The target is ToxN, the toxin of a type III toxin-antitoxin system from Pasteurellaceae. The site is a mostly helical surface where aromatic and aliphatic side chains lie among polar and charged ones.

Target sequence: MNDKLKLYRVTDHYLDFLREVKPKIPMNKDNGKNRPFVGIVLSINGMKYIAPLSSKKGKGQSDFKVKIGNEQKATVRFAYMFPLVNSALVDIDYTKEFQLDFKYTALLINEDLYINQHKDRIHEIATKTYTNTVTKRFGFENFCRDFAKLEDRSKSYIME

Starting design, an 88-residue minibinder: SSKEIEKTKERIREYIEAYEMLLKAARELIREIIEHHHHHHHHHSEHNRELLREVLKILKQAAKMLVKEIKKLERLEREERRRRRRRR

Modelled complex:
Amino acid sequence: MNDKLKLYRVTDHYLDFLREVKPKIPMNKDNGKNRPFVGIVLSINGMKYIAPLSSKKGKGQSDFKVKIGNEQKATVRFAYMFPLVNSALVDIDYTKEFQLDFKYTALLINEDLYINQHKDRIHEIATKTYTNTVTKRFGFENFCRDFAKLEDRSKSYIME
Amino acid sequence: SSKEIEKTKERIREYIEAYEMLLKAARELIREIIEHHHHHHHHHSEHNRELLREVLKILKQAAKMLVKEIKKLERLEREERRRRRRRR
């Protein structure tokens, strides 16, 4: 039985650390104006990964469509997932988030619920995306992150 | 001003929409907790109960913010009526 999927943010320190080898790793924000990165944390072959939750309406084979009602409102983008360590995780406090942006928070709570109603499918897509990318099958390595390189990078995070 | 009144009305509509979305989430969480009670799926039940508690706190917050916006609208409308009487 798959555990519930939790939404998390990621520390600036860890994102900056990854960006040294992959400059397209997202930034949370410089001065608090933009929404921080949000993703779902899942285990793939014993390794922790975070997959971004994007407001874009992705339709690719490495995407999971997040719906409210019958309308896609977000996408979990497994092509852009990256490994992490527990010290890089930041819990989401929905009560505090609501005070900052009530519309986004109401949306995010409903997306959290939808994601957890489909956890088996989410794990299936994530594992397929990972496996096809690292084995260079079906062209996944052309649009997905270099998971092996990022895994090597993340293993050194605590030592720096 | 007439602009500020319209902005306040729009914020009220947005809070109502967010409130409706949160209420929908709460109903679904309650339904899931009731359905899984008989099967003792501890992972589902604990996460859903935690999320429901947060949603209920936020619903209370949203109601308070709505009251604040409605009071603001009443003040703005009263002020606009005074301006119109002075202008004739």

Every structure and binding outcome here is a prediction from a modelled interface, not a measurement. Each mutant is built on and compared with the best design so far, called the reference. Substitutions are always in the binder, and residues numbered above 88 always belong to the target.

Problem: Binder E32, in the first helix, hydrogen-bonds to Q117. E54, in the second, lies near the acidic D93, rests on Y94 and bonds to its backbone. What do E32S and E54R do?

Solution: Predicted affinity decreases. Both hydrogen bonds disappear, which may explain the loss, and R54 merely trades one like-charged neighbour for another, target K6.

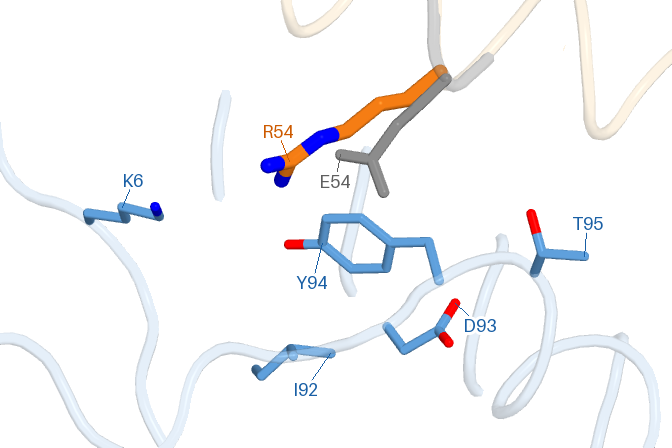
E54R near target K6, D93 and Y94, with the old side chain gray, the new one orange and target residues blue. The close-ups each come from a single predicted structure, whose polar contacts are dashed; the description keeps to bonds found in a majority of the models.

Problem: Binder A25 grazes I109, N110 and L113, while H47 lies against target K4. How does a mutant with A25L and H47F fare?

Solution: The pair is predicted to be harmful. L25 settles against those same neighbours and F47 adds D112, L113 and N116. However, hydrogen bonds to Y94, N110 and K119 vanish, perhaps outweighing the extra packing.

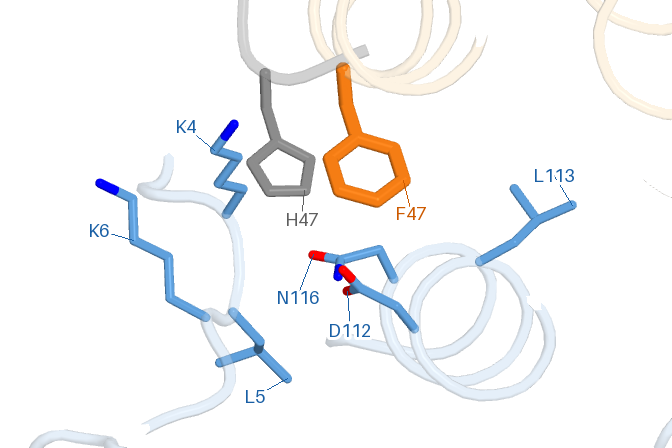
H47F beside target K4, D112, L113 and N116.

Problem: Binder E14 touches F102 and forms a salt bridge with K103, and L51 rests on Y94. What follows from E14L with L51A?

Solution: Predicted affinity decreases sharply, and the binder cannot be placed reliably on the target. Losing a charge pair and a hydrophobic contact together may be too much, though no dependable structure shows it.

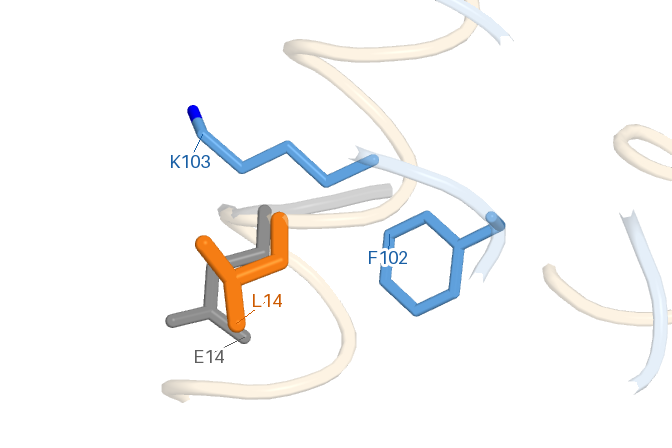
E14L with target F102 and K103.

Problem: H44, in the binder's loop, hydrogen-bonds to K119, and Q61 lies on F98. What is the effect of H44N and Q61M?

Solution: Predicted affinity increases, and this mutant becomes the reference. N44 keeps the K119 bond and adds one to the N116 backbone, while M61 spreads across T95, F98 and Q99. A compact amide plausibly suits the polar edge, and a flexible nonpolar chain the aromatic patch. Either could be responsible.

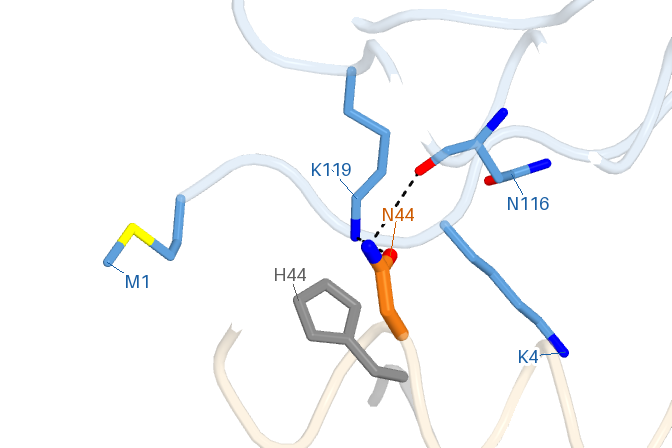
H44N near target N116 and K119.

Problem: Binder Y15 leans on F102, and K24 only brushes target I68, G69 and N110. How do Y15L and K24N compare?

Solution: They are predicted to be helpful, and both carry forward into a new reference. L15 reaches F98 as well as F102, while N24 makes no lasting contact. Binder A18 also gains F98, R11 gains F102 and L22 gains I109. The smaller leucine may let the helix sit closer, although its effect is not separated from that of K24N.

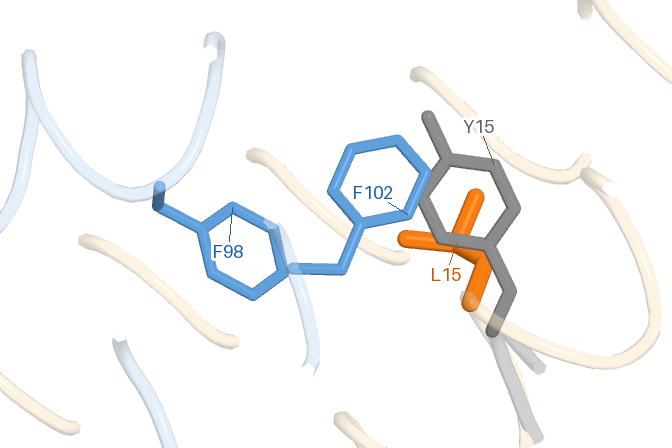
Y15L with target F98 and F102.

Problem: Binder M21 covers A106 and L107 and has a backbone hydrogen bond with N110. I58 sits against Y94, T95 and F98. What happens with M21S and I58N?

Solution: This mutant has decreased predicted affinity. S21 adds a bond to N110 but leaves A106 and L107. N58 bonds to the Y94 backbone and packs only against F98. The new hydrogen bonds probably cannot repay the lost hydrophobic contact.

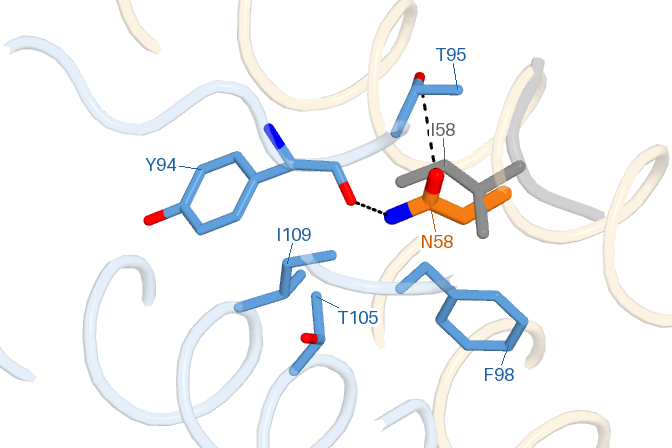
I58N among target Y94, T95 and F98.

Problem: Binder A18 nestles against F98 and F102, and E54 lies on Y94 near D93. What comes of A18F and E54L?

Solution: A large decrease in affinity is predicted. L54 keeps Y94 and removes the charge repulsion. F18, however, leaves F98 for K103 and A106, and binder L15 and L22 lose F98 too. The ring may be wedging the helix away.

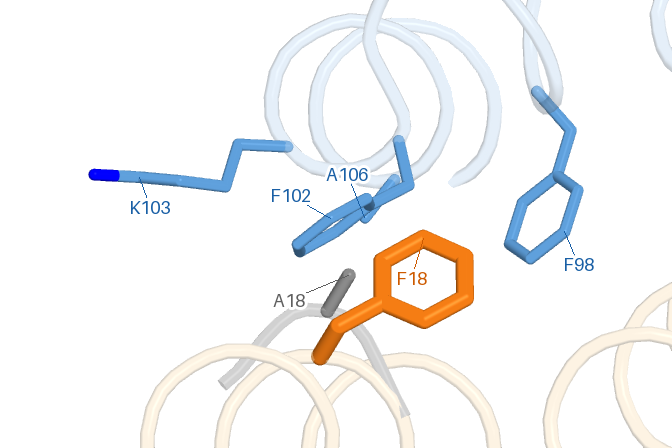
A18F with target F98, F102, K103 and A106.

Problem: Binder A18 contacts F98 and F102, while E32 both touches and hydrogen-bonds to Q117. How does A18M fare with E32Y?

Solution: The combination is predicted to be very harmful. Y32 finds no stable partner. M18 shifts from F98 toward K103 and A106, and binder E17 loses its salt bridge to K103. Even a flexible chain seems too large here.

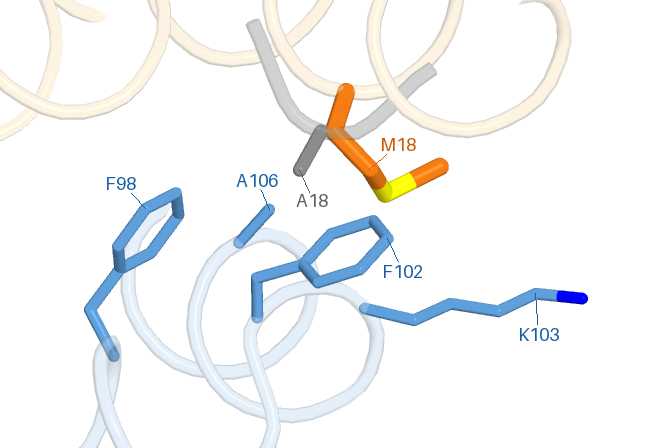
A18M beside target F98, F102, K103 and A106.

Problem: Binder E17 pairs with K103, and M21 lies over A106 and L107. What do E17R and M21I change?

Solution: Predicted affinity decreases. I21 retains the methionine's contacts and adds K103, but R17 has no settled contact. Reversing the charge beside a lysine is a likely cost, though the branched isoleucine may contribute.

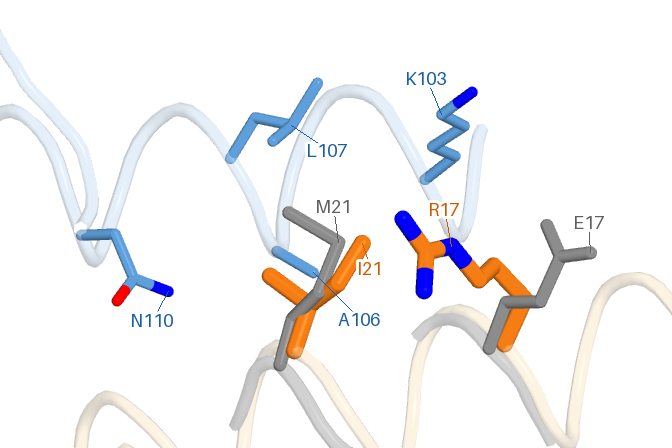
M21I and E17R near target K103, A106, L107 and N110.

Problem: Binder A18 rests on F98 and F102, and L51 now touches Y94, D112 and L113. What about A18T with L51M?

Solution: The prediction is a decrease in affinity. T18 keeps both rings, yet binder L15 loses F98. M51 keeps Y94 and exchanges D112 and L113 for I109. Even threonine's modest bulk may disturb the fit.

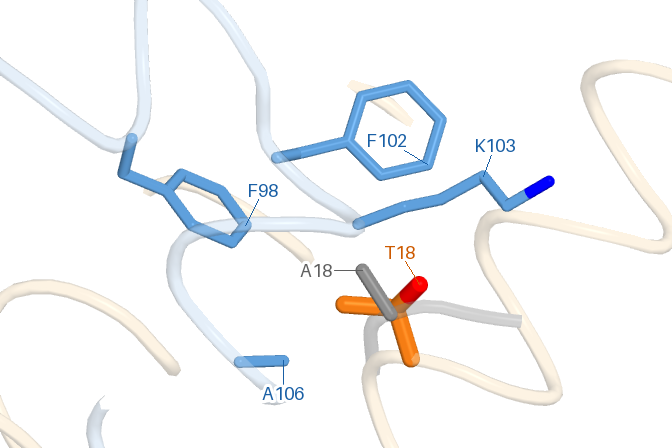
A18T with target F98 and F102.

Problem: Binder A25 sits just off I109, N110 and L113, and E32 bonds to Q117. What results from A25L and E32M?

Solution: They are predicted to be harmless, with no clear gain, so the reference stays. L25 engages those neighbours, and M32 lies along L113 and Q117. The added packing may offset the hydrogen bonds lost to N110 and Q117.

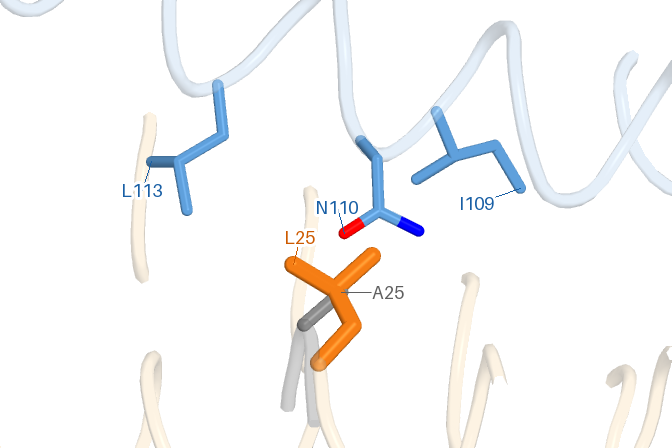
A25L beside target I109, N110 and L113.

Problem: Binder A18 meets F98 and F102, and V55 touches I109. How does the mutant with A18Q and V55Y compare?

Solution: Its predicted affinity decreases greatly. Y55 stays on I109 and bonds to its backbone, while Q18 turns from F98 toward K103 and A106. Phenylalanine and methionine shift the same way, suggesting that size matters at position 18, though Y55 may also crowd the interface.

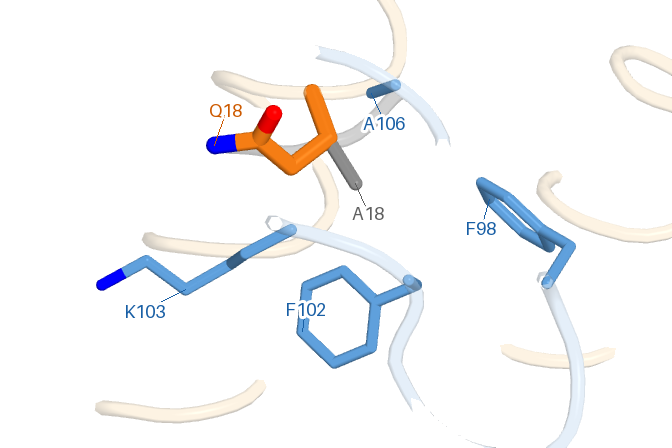
A18Q with target F98, F102, K103 and A106.

Problem: Binder M21 spans A106 and L107, and L51 contacts Y94, D112 and L113. What do M21V and L51F bring?

Solution: The substitutions are predicted to be harmful. F51 adds I109, but the shorter V21 gives up L107, and binder L15 and A18 both leave F98. Loosening along the first helix may outweigh the gain.

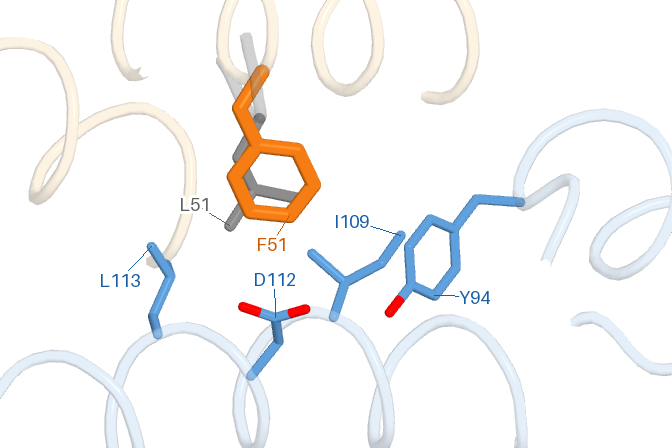
L51F among target Y94, I109, D112 and L113.

Problem: Binder R11 lies against F102, and A62, in the second helix, against F98. What follows from R11Q and A62P?

Solution: Predicted affinity decreases. Q11 scarcely reaches F102. P62 still meets F98, but proline lacks the backbone hydrogen that a helix needs and may distort it.

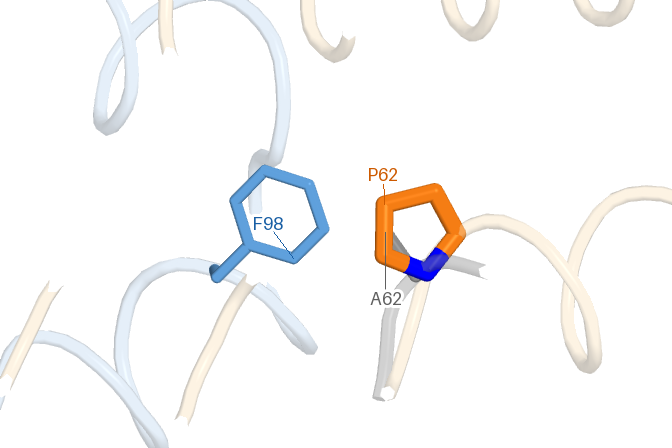
A62P next to target F98.

Problem: Binder E14 rests on K103, and L51 on Y94, D112 and L113. How do E14D and L51M fare?

Solution: Predicted affinity is essentially unchanged, and the reference is kept. D14 forms a salt bridge with K103, while M51 trades L113 for I109. Both preserve the original chemistry, which probably explains the tolerance. This also hints that A18T was the costly partner of L51M earlier.

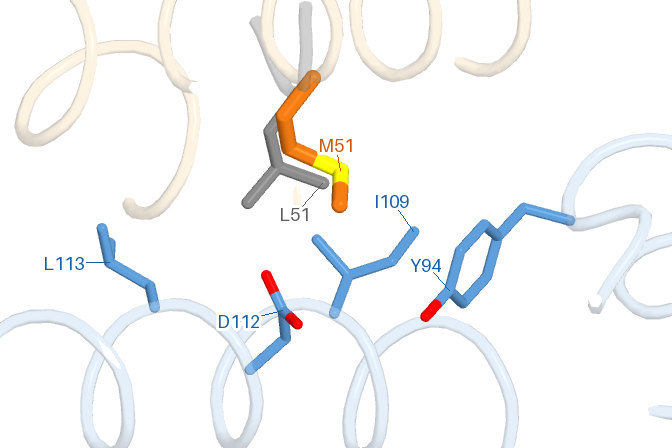
L51M with target Y94, I109, D112 and L113.

Problem: Binder L51 packs among Y94, D112 and L113, and A62 touches F98. What is the effect of L51R and A62Q?

Solution: Together they are predicted to be harmful. Q62 keeps F98. R51 pairs with D112, but gives up the leucine's packing and approaches the positive target K4. Binder N44 also loses its bonds to N116 and K119. One salt bridge seems insufficient compensation.

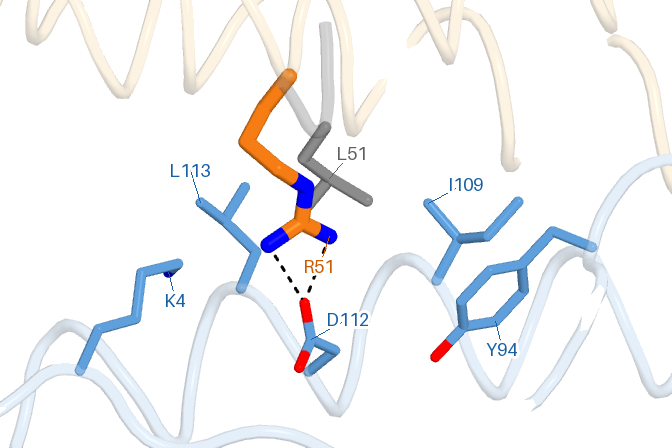
L51R near target K4, Y94, D112 and L113.

Problem: Binder M21 contacts A106 and L107, and M61 stretches over T95, F98 and Q99. What happens with M21F and M61L?

Solution: A decrease in affinity is predicted. F21 makes the same contacts as before, while L61 misses T95 and binder M65 loses F102. Methionine's reach and flexibility may fit better, but the contacts do not settle which substitution matters.

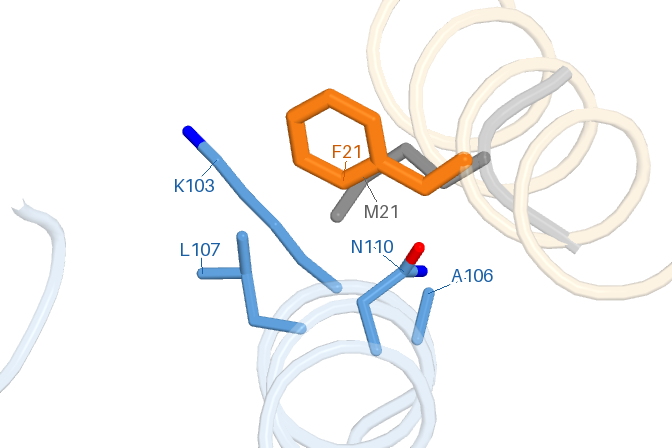
M21F with target A106, L107 and N110.

Problem: Binder A25 lightly touches I109, N110 and L113, and E54 sits on Y94 beside D93. What do A25F and E54F do?

Solution: Predicted affinity decreases steeply. F25 presses on those same neighbours and F54 adds I109, but binder M21 loses its N110 bond, E28 its packing on L113 and E32 its packing on Q117. The rings may prop the helices off the surface.

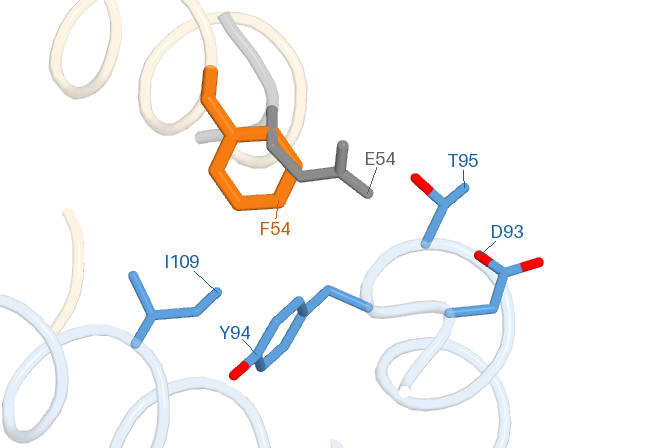
E54F near target D93, Y94 and I109.

The best design is the reference carrying Y15L, K24N, H44N and Q61M. Its modelled interface is confident, and its predicted affinity is far higher than the starting design's.

Final sequence: SSKEIEKTKERIRELIEAYEMLLNAARELIREIIEHHHHHHHHNSEHNRELLREVLKILKMAAKMLVKEIKKLERLEREERRRRRRRR

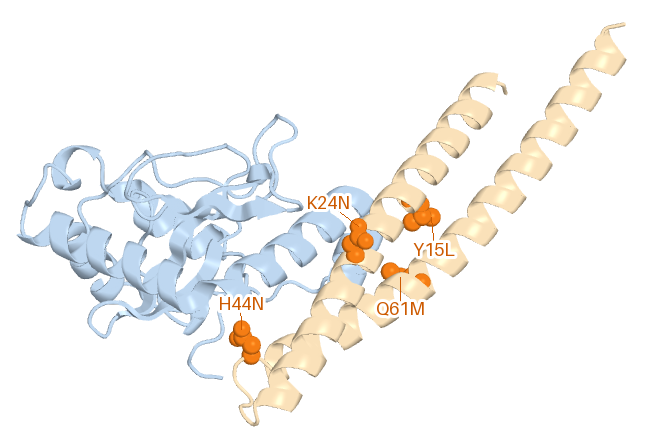
The final complex, with the target pale blue, the binder pale orange and side chains that differ from the start as orange spheres.

Since the substitutions come in pairs, the lessons for single positions are inferences. The predictions favor a close nonpolar fit around target F98 and F102, made by binder L15, A18, L22, I58, M61, A62 and M65. Position 18 appears to need a very small side chain. Methionine is favored at 21, over A106 and L107, and leucine or methionine at 51, against Y94.

Around this core, the predictions favor acidic residues at 14 and 17 facing K103, and asparagine at 44 bonding to N116 and K119. E54 is worth keeping despite nearby D93, since every mutant replacing it is predicted to bind less well. Leucine at 25 and methionine at 32 are tolerated together. The changes to avoid are extra bulk at 18, an aromatic ring at 25, polar or charged residues at 51 and 58, a positive charge facing K103, and proline within the second helix.